Changing a minibinder against a Pedobacter LytTR-type protein

The target is an HTH LytTR-type domain-containing protein from Pedobacter, possibly a single domain of it.

Target sequence: MSNAVCKLKIRDINYLEALGDYVKINVDEQDHTIHSSLKTIEKKLPVDIFLRVHRSFIINISKIDKVEGKTLVINNNLIPVSDAYKADLNKRMNCW

Starting binder sequence: MTEEELKLLKELADEIRKEMRGIPIGLPEYKFGDIVFKIKYLLDEDEDFFNAEYFKNGKLKARAMLTYEDGKIKLDKIVEFN

Computed backbone of the complex, before any changes:
Amino acid sequence: MSNAVCKLKIRDINYLEALGDYVKINVDEQDHTIHSSLKTIEKKLPVDIFLRVHRSFIINISKIDKVEGKTLVINNNLIPVSDAYKADLNKRMNCW
Amino acid sequence: MTEEELKLLKELADEIRKEMRGIPIGLPEYKFGDIVFKIKYLLDEDEDFFNAEYFKNGKLKARAMLTYEDGKIKLDKIVEFN
């Protein structure tokens, strides 16, 4: 896997998932994988666009299709929302 | 997904939970004839999530999020495909 983020537009990212020592970056056409951590990447992401929702997931708020129960839906992908992050998610859903 | 298949998925999730809280297992795929479950265990603190994909005859037919609440596995959300 390469440091292929240089071709990605930030707004095209649907969500990011931690997978061991790697982060999977989901976009519509294909996933990209980089050697990094969500903690490191989170510092580089625009806070008005992205939000952490689980220890293993950061999502693009504009891509959320639905939030029901403890599950967030983006393009038919199911993403868990931990209790610790629910309050921030609720605030961000109300701001737009 | 039929009710019988959902019951099987819940049983698999509960077994994964028991194994991962005792002796870790790393096998995300479970085959039963023409069906396959791919199950990802997503633990955050003491919150158990299971992101499952259901395949029938090699074709993705559903995605499900399961949780562990009140001593049992619950279906939180399902998305089904044609």
């Amino acid at each position: 896997m390469s440091n292929a983020v240089c071709k990605l537009k930030i707004r095209d990212i649907n969500y990011l998932e931690a997978l061991g020592d790697y982060v999977k970056i989901n976009v519509d056409e294909q996933d990209h994988t980089i050697h990094s951590s969500l903690k490191t990447i989170e510092k580089k992401l625009p806070v008005d666009i992205f939000l952490r929702v689980h220890r293993s997931f950061i999502i693009n708020i504009s891509k959320i299709d639905k939030v029901e129960g403890k599950t967030l839906v983006i393009n038919n992908n199911l993403i868990p929302v931990s209790d610790a992050y629910k309050a921030d998610l609720n605030k961000r859903m109300n701001c737009w | 997904m039929t009710e019988e298949e959902l019951k099987l998925l819940k049983e698999l999730a509960d077994e994964i939970r028991k194994e991962m809280r005792g002796i870790p297992i790393g096998l995300p795929e479970y085959k039963f004839g023409d069906i396959v479950f791919k199950i990802k265990y997503l633990l955050d603190e003491d919150e158990d999530f299971f992101n499952a994909e259901y395949f029938k005859n090699g074709k993705l037919k559903a995605r499900a999020m399961l949780t562990y609440e009140d001593g049992k596995i619950k279906l939180d959300k399902i998305v089904e495909f044609n």

Every structure and shift in binding described here is a computer prediction, not a measurement.

1. Q: Will changing phenylalanine 49 to lysine, alanine 64 to lysine and lysine 77 to arginine let the binder engage the target more strongly? In the starting binder, our parent sequence, Phe49 rests against target His54, Lys70 and Pro80 through Ser82. Ala64 grazes target Leu78, and Lys77 pairs with target Glu68.
A: No, far less strongly, the model predicts, so the parent stays. No reliable complex emerges. Putting a charge where an aromatic ring was packed is a plausible cause.

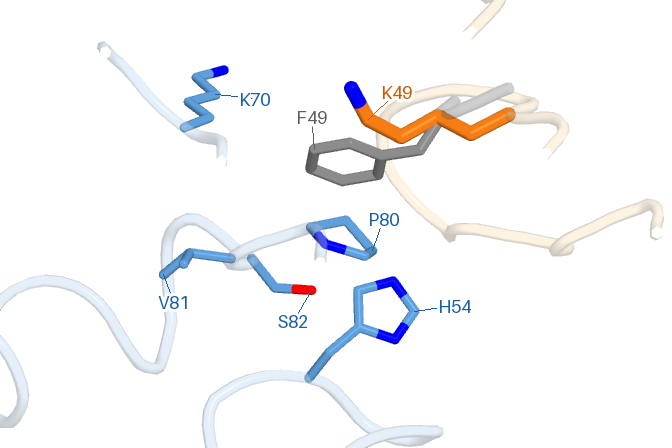
Phenylalanine 49 to lysine beside target His54, Lys70 and Pro80, with the old side chain gray, the new one orange and target residues blue. These views use one predicted model apiece and draw its polar contacts as dashes; some don't hold up in repeat predictions, and the text doesn't count them.

2. Q: With glutamate 47 to tyrosine, phenylalanine 49 to arginine and alanine 64 to methionine, does the binder retain less affinity than the parent sequence? Glu47 forms a salt bridge with target Lys70, which Phe49 also touches, while Ala64 skims target Leu78.
A: Yes, it is predicted to retain far less, and is dropped. Its placement is uncertain, but giving up both the acid and the ring beside target Lys70 may be costly.

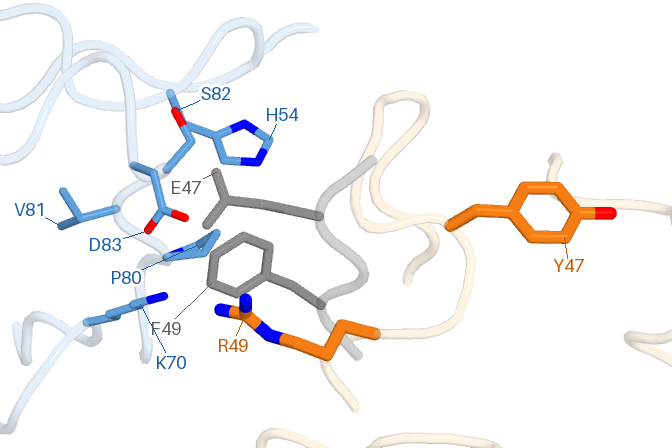
Phenylalanine 49 to arginine and glutamate 47 to tyrosine, near target His54, Lys70 and Asp83.

3. Q: How does binding shift, if at all, with leucine 43 to glutamate, methionine 65 to phenylalanine and lysine 77 to methionine? Leu43 brushes target His54 and Arg55, Met65 nestles against target Thr71, Leu78, Ile79 and Pro80, and Lys77 pairs with target Glu68.
A: Predicted binding shifts sharply downward, and the parent stays. There is no trustworthy structure to inspect, though a rigid ring might fit poorly where flexible methionine lay.

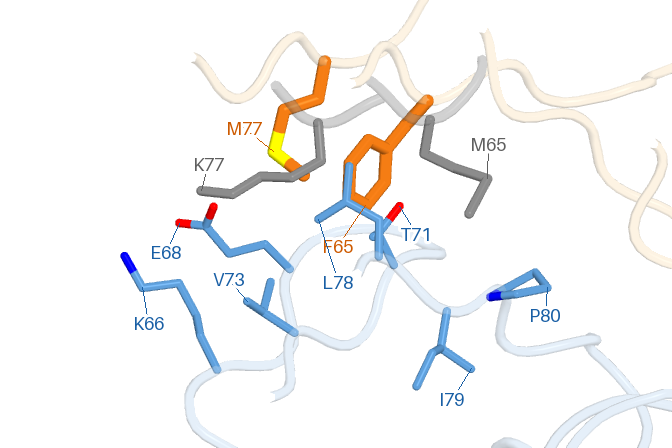
Lysine 77 to methionine and methionine 65 to phenylalanine, overlaid on the parent's pose near target Glu68, Thr71 and Leu78.

4. Q: How do phenylalanine 49 to methionine and methionine 65 to lysine change binding? The original residues meet target Pro80 from neighboring binder strands.
A: They severely erode predicted binding and are discarded. The model cannot place this variant with confidence. Losing a ring and adding a charge probably disrupts the shared nonpolar patch.

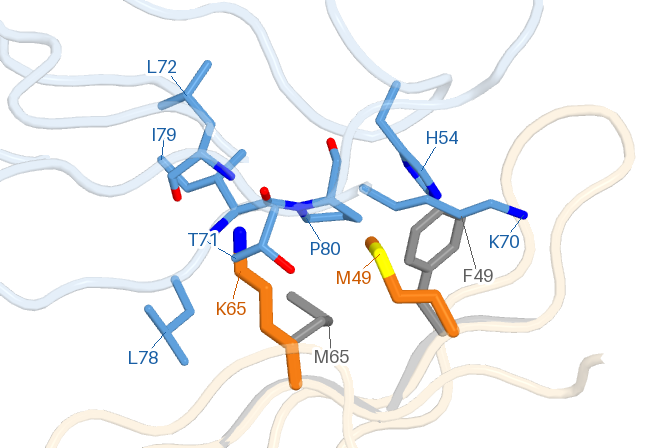
Phenylalanine 49 to methionine and methionine 65 to lysine, overlaid on the parent's pose near target His54, Leu78 and Pro80.

5. Q: Should we expect a boost from leucine 42 to isoleucine, aspartate 44 to tryptophan and glutamate 47 to isoleucine? Leu42 lies against target Phe57 and Pro80, Asp44 hydrogen-bonds to target Ser82 and the Arg55 backbone, and Glu47 pairs with target Lys70.
A: No, expect a steep decline, so the parent stays. No dependable arrangement is found. The greasy replacements presumably cannot reproduce the acids' polar bonds.

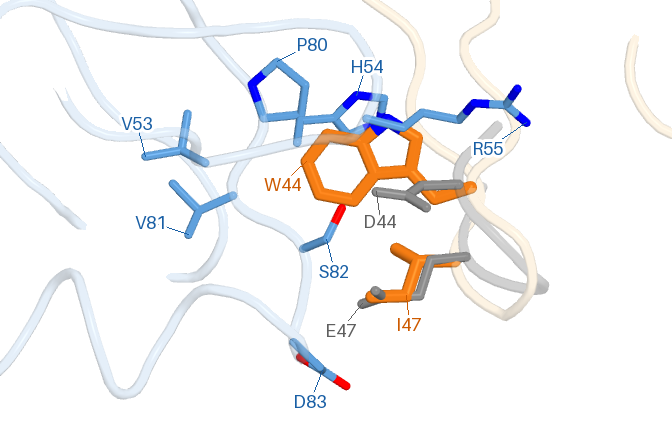
Aspartate 44 to tryptophan and glutamate 47 to isoleucine, overlaid on the parent's pose near target Arg55, Ser82 and Asp83.

6. Q: What is the impact of leucine 42 to isoleucine, phenylalanine 49 to valine and threonine 67 to glutamate? Leu42 and Phe49 both contact target Pro80, and Thr67 leans on target Lys70.
A: Computed binding strength decreases greatly, and nothing is kept. The binding geometry is unresolved, but valine may be too small to cover the surface that phenylalanine did.

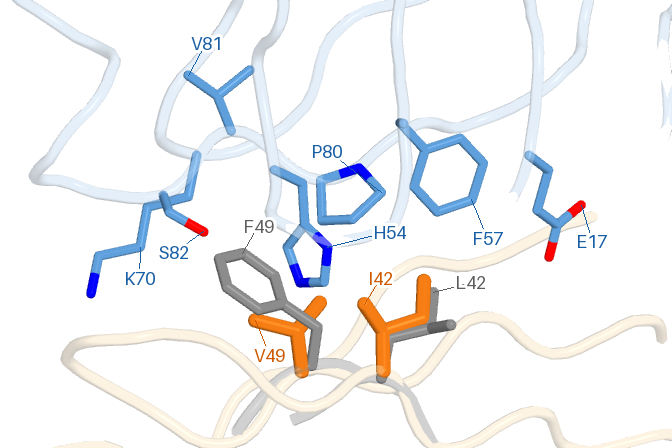
Phenylalanine 49 to valine and leucine 42 to isoleucine, overlaid on the parent's pose near target His54, Phe57 and Pro80.

7. Q: Will isoleucine 25 to glutamine and lysine 77 to alanine let the binder engage more strongly? Ile25, in a loop, has no lasting target contact. Lys77, on the fifth strand, pairs with target Glu68 and touches Thr71 and Leu78, but sits near the target's positive Lys66.
A: Yes, more strongly in the prediction, and this becomes the parent sequence. Gln25 makes no steady contact, while Ala77 fits against target Glu68 and Thr71. Binder Val79 gains target Val73 and Leu78, and binder Asp76 gains target Gly69, although Leu42 loses its backbone hydrogen bond to target His54. Trimming the lysine may ease repulsion and let the strand settle closer, but neither change is tested alone.

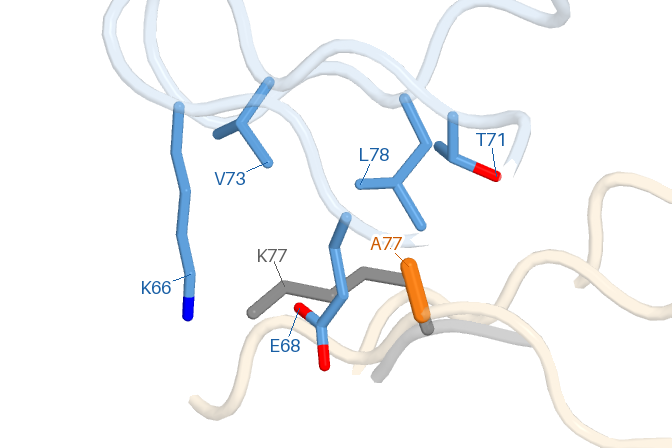
Lysine 77 to alanine, with target Lys66, Glu68 and Thr71.

8. Q: With glutamate 47 to aspartate and alanine 77 to glycine, does the binder retain less affinity than its new parent? Glu47 reaches target Lys70, Ser82 and Asp83, and Ala77 meets target Glu68 and Thr71.
A: Yes, it retains less predicted affinity and is set aside. Asp47 keeps target Ser82 and Asp83 but loses the Lys70 salt bridge, and Gly77 hardly reaches the target. Both replacements may simply be too short, and glycine also tends to loosen strands.

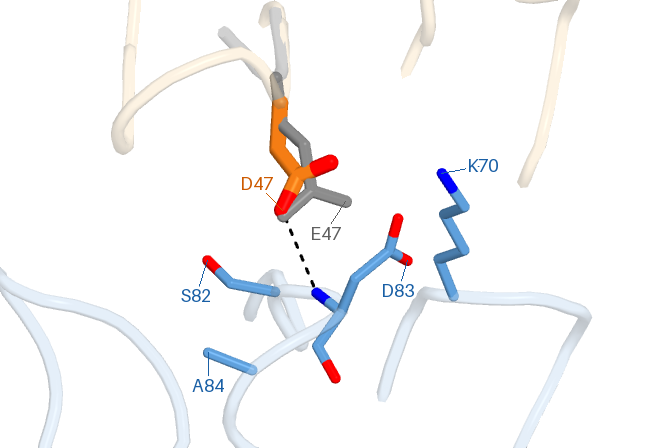
Glutamate 47 to aspartate, with target Lys70, Ser82 and Asp83.

9. Q: Can you tell how binding shifts with leucine 42 to valine and glutamate 69 to isoleucine? Leu42 presses on target Phe57 and Pro80, while Glu69 forms a salt bridge with target Lys70.
A: It shifts far downward in the model, so the parent stays. Val42 and Ile69 only graze those partners, and binder Phe49 loses target Ser82. Lost nonpolar packing and lost charge pairing could both contribute.

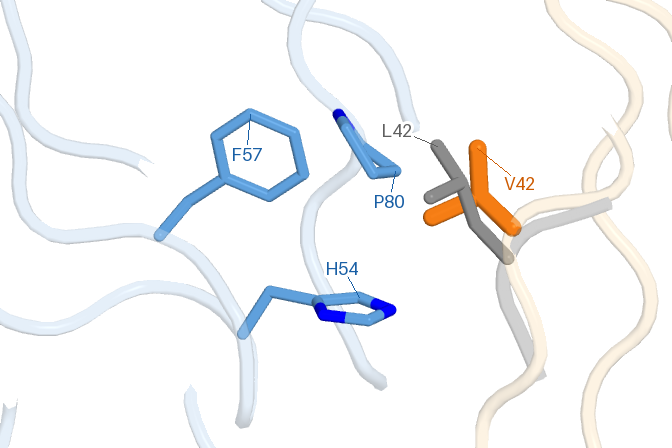
Leucine 42 to valine, with target His54, Phe57 and Pro80.

10. Q: Briefly, how do leucine 43 to glutamate and phenylalanine 81 to methionine change binding? Leu43 lightly contacts target His54 and Arg55, and Phe81 covers target Asn76.
A: They erode predicted binding and are not kept. Glu43 gains a salt bridge with target Arg55, but Met81 scarcely meets target Asn76. A charge pair at the rim competes with water and may not repay the lost ring contact.

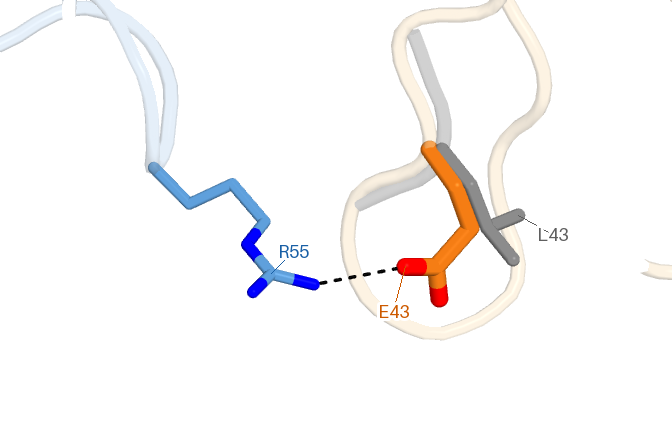
Leucine 43 to glutamate, with target Arg55.

11. Q: Should we expect leucine 42 to threonine and asparagine 51 to leucine to boost binding? Leu42 sits on target Phe57 and Pro80, and Asn51 hydrogen-bonds to the backbone of target Leu78.
A: No, expect a decline, leaving the parent in place. Thr42 merely brushes target Arg55, and Leu51 touches target Leu78 without the hydrogen bond. As with valine, position 42 seems to miss leucine's reach, though the lost bond may matter too.

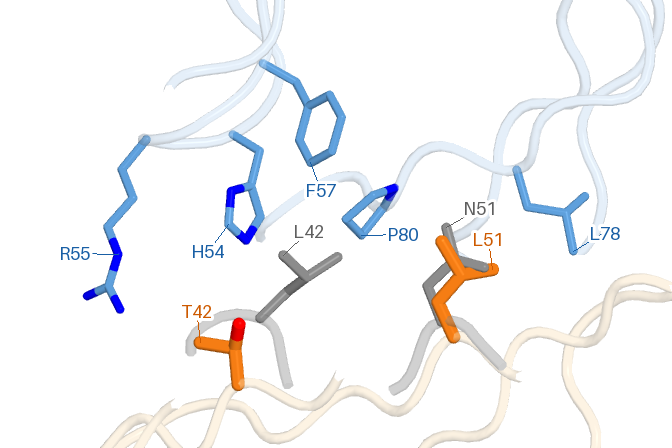
Leucine 42 to threonine and asparagine 51 to leucine, with target Phe57, Leu78 and Pro80.

12. Q: How do aspartate 44 to tyrosine and phenylalanine 81 to serine affect binding strength? Asp44 touches target His54 and hydrogen-bonds to target Arg55 and Ser82, while Phe81 lies on target Asn76.
A: Predicted strength decreases sharply, and both are rejected. Tyr44 meets target Arg55 and Ser82 without hydrogen bonds, and Ser81 has no stable contact. Binder Glu47 also loses its salt bridge, and binder Arg63 its bond to target Asn77, suggesting that the disturbance spreads across the interface.

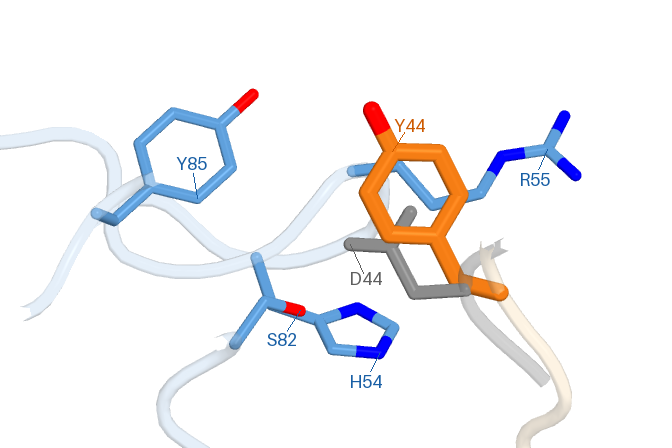
Aspartate 44 to tyrosine, with target His54, Arg55 and Ser82.

13. Q: Will glutamate 47 to leucine, asparagine 51 to arginine and arginine 63 to glycine let the binder engage more strongly? Glu47 pairs with target Lys70, Asn51 bonds to the target's Leu78 backbone, and Arg63 hydrogen-bonds to target Asn76 and Asn77.
A: No, less strongly by prediction, so the parent stays. Leu47 rests on target Lys70, Arg51 forms a salt bridge with target Glu17, and Gly63 only skims target Leu78. The new charge pair apparently cannot make up for the polar bonds surrendered.

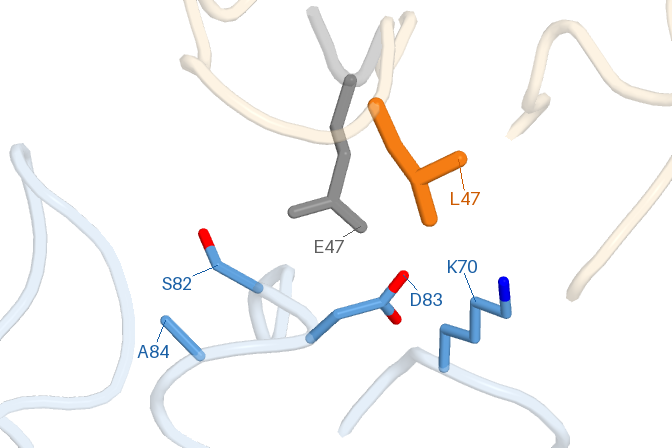
Glutamate 47 to leucine, with target Lys70, Ser82 and Asp83.

14. Q: With isoleucine 16 to valine, leucine 43 to arginine and threonine 67 to isoleucine, does the binder retain less affinity than the parent sequence? Ile16, in the first helix, has no steady target contact. Leu43 grazes target His54 and Arg55, and Thr67 now only grazes target Lys70.
A: No, it is predicted to hold more, and becomes the parent sequence. The new side chains touch the target as little as the old ones, so their contacts do not explain the gain. Binder Leu42 recovers its backbone bond to target His54, but that also happens in trials 8 and 10, which fare worse.

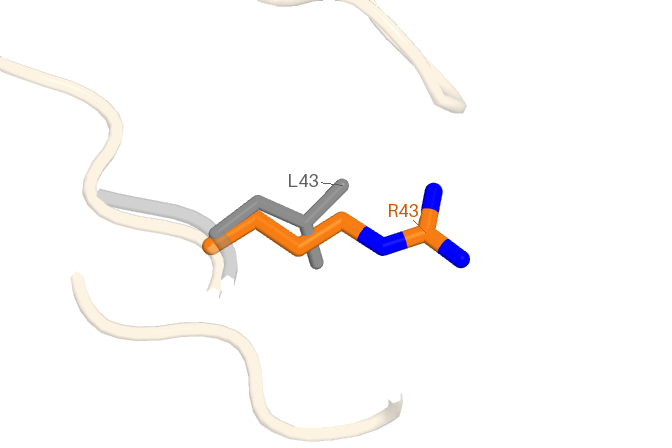
Leucine 43 to arginine, with no target residue near enough to draw.

15. Q: How does binding shift, if at all, with arginine 43 to leucine and aspartate 76 to asparagine? Arg43 brushes target His54 and Arg55. Asp76 lies against target Gly69 and Lys70, hydrogen-bonding to the target's Lys70 and Thr71 backbone and Thr71 side chain.
A: Modelled binding shifts downward, and the parent stays. Leu43 remains peripheral, while Asn76 keeps the hydrogen bonds but loses the packing. Binder Leu42 and Asp44 lose bonds to target His54 and Arg55, respectively. A negative charge may be preferable near target Lys70, though the reversal at 43 could contribute.

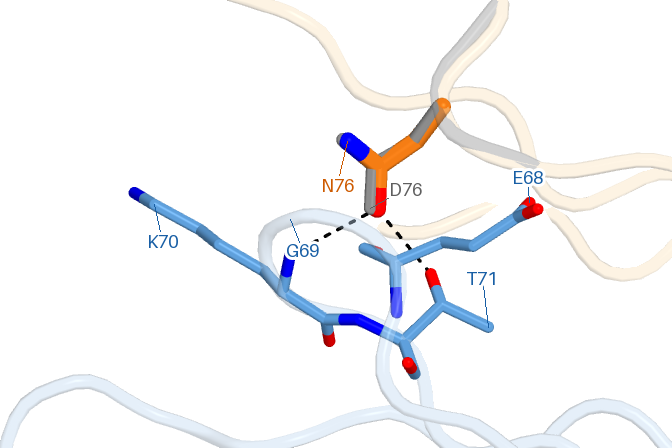
Aspartate 76 to asparagine, with target Gly69, Lys70 and Thr71.

16. Q: In short, what do valine 16 to isoleucine, arginine 43 to leucine and alanine 77 to lysine do to binding? Val16 has no regular target partner, Arg43 skims target His54 and Arg55, and Ala77 meets target Glu68 and Thr71.
A: They erode computed binding and are dropped. Ile16 and Leu43 add no contacts. Lys77 regains its salt bridge with target Glu68 but again approaches target Lys66, and binder Val79 loses target Leu78. This echoes trial 7 in suggesting that alanine suits the site, without isolating it.

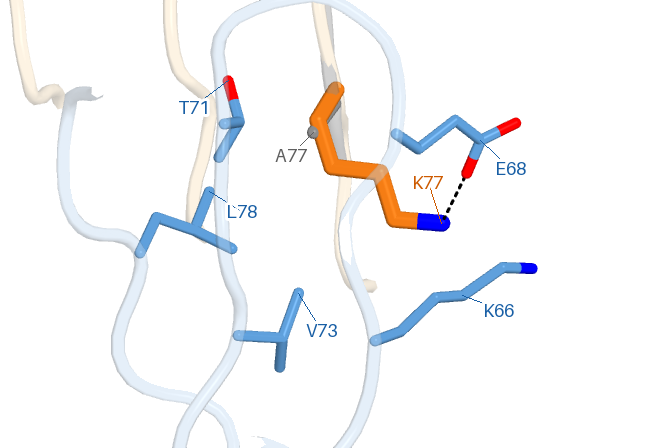
Alanine 77 to lysine, with target Lys66, Glu68 and Leu78.

17. Q: Should we expect a boost from glutamate 47 to histidine and arginine 63 to leucine? Glu47 bonds to target Lys70 and the Asp83 backbone, while Arg63 bonds to target Asn76 and Asn77 and lies along target Leu78.
A: No, expect a large decline, so the parent stays. His47 touches target Lys70 and Leu63 touches target Leu78, but the salt bridge and hydrogen bonds vanish. As in trial 13, packing seems a poor substitute for polar bonds here.

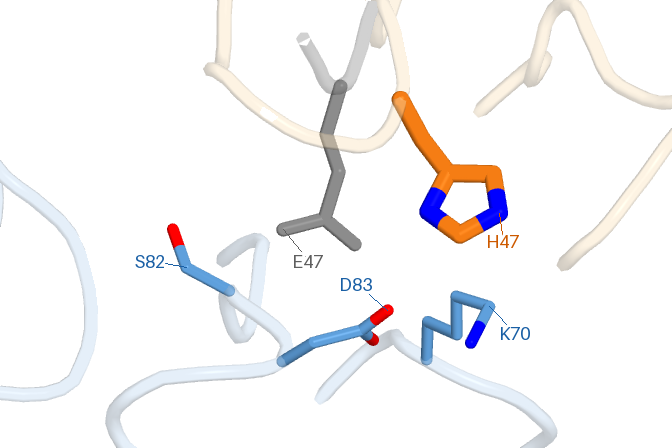
Glutamate 47 to histidine, with target Lys70, Ser82 and Asp83.

18. Q: What is the impact of aspartate 76 to tyrosine and valine 79 to tyrosine? Asp76 hydrogen-bonds to target Lys70 and Thr71, and Val79 sits among target Val73, Asn76 and Leu78.
A: Predicted binding strength decreases greatly, and neither is kept. Binder Tyr76 leans on target Lys70 without aspartate's hydrogen bonds. Tyr79 gains a hydrogen bond to target Asn76 but loses target Leu78. The large rings probably suit this strand less well than the compact side chains they replace.

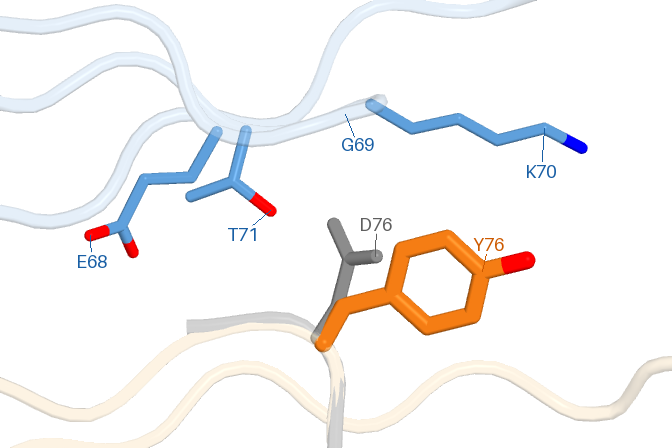
Aspartate 76 to tyrosine, with target Gly69, Lys70 and Thr71.

The best design comes from trial 14 and is predicted to bind far better than the start. It carries isoleucine 16 to valine, isoleucine 25 to glutamine, leucine 43 to arginine, threonine 67 to isoleucine and lysine 77 to alanine.

Final binder sequence: MTEEELKLLKELADEVRKEMRGIPQGLPEYKFGDIVFKIKYLRDEDEDFFNAEYFKNGKLKARAMLIYEDGKIKLDAIVEFN

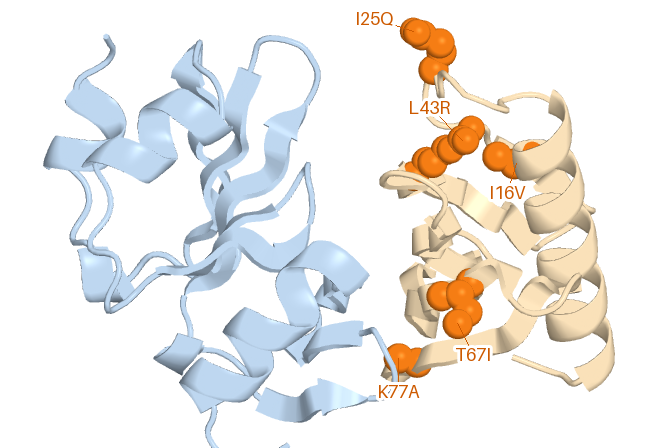
The whole final complex, with the target pale blue, the binder pale orange and side chains that differ from the start as orange spheres.

What, then, does this target want? The predictions favor a sheet with a nonpolar center, where binder Leu42, Phe49 and Met65 gather around target Pro80. That calls for leucine's reach at 42, an aromatic ring at 49 and a flexible, uncharged chain at 65. Small Ala77, compact Val79 and aromatic Phe81 extend the packing toward target Thr71, Val73 and Asn76.

Around that center, they favor precisely sized polar groups. Binder Glu47 and Glu69 pair with target Lys70, Asp44 bonds to target Arg55 and Ser82, and Asp76 to target Lys70 and Thr71. Binder Asn51 and Arg63 hold the target's Asn76 to Leu78 stretch, and binder Lys40, never varied, pairs with target Glu17.

Because every trial combines changes, these preferences are inferences. The predictions argue against putting charge in the center, shortening binder residues 42 or 47, replacing the bonding aspartates with large rings, or trading established packing and hydrogen bonds for a new salt bridge at the edge.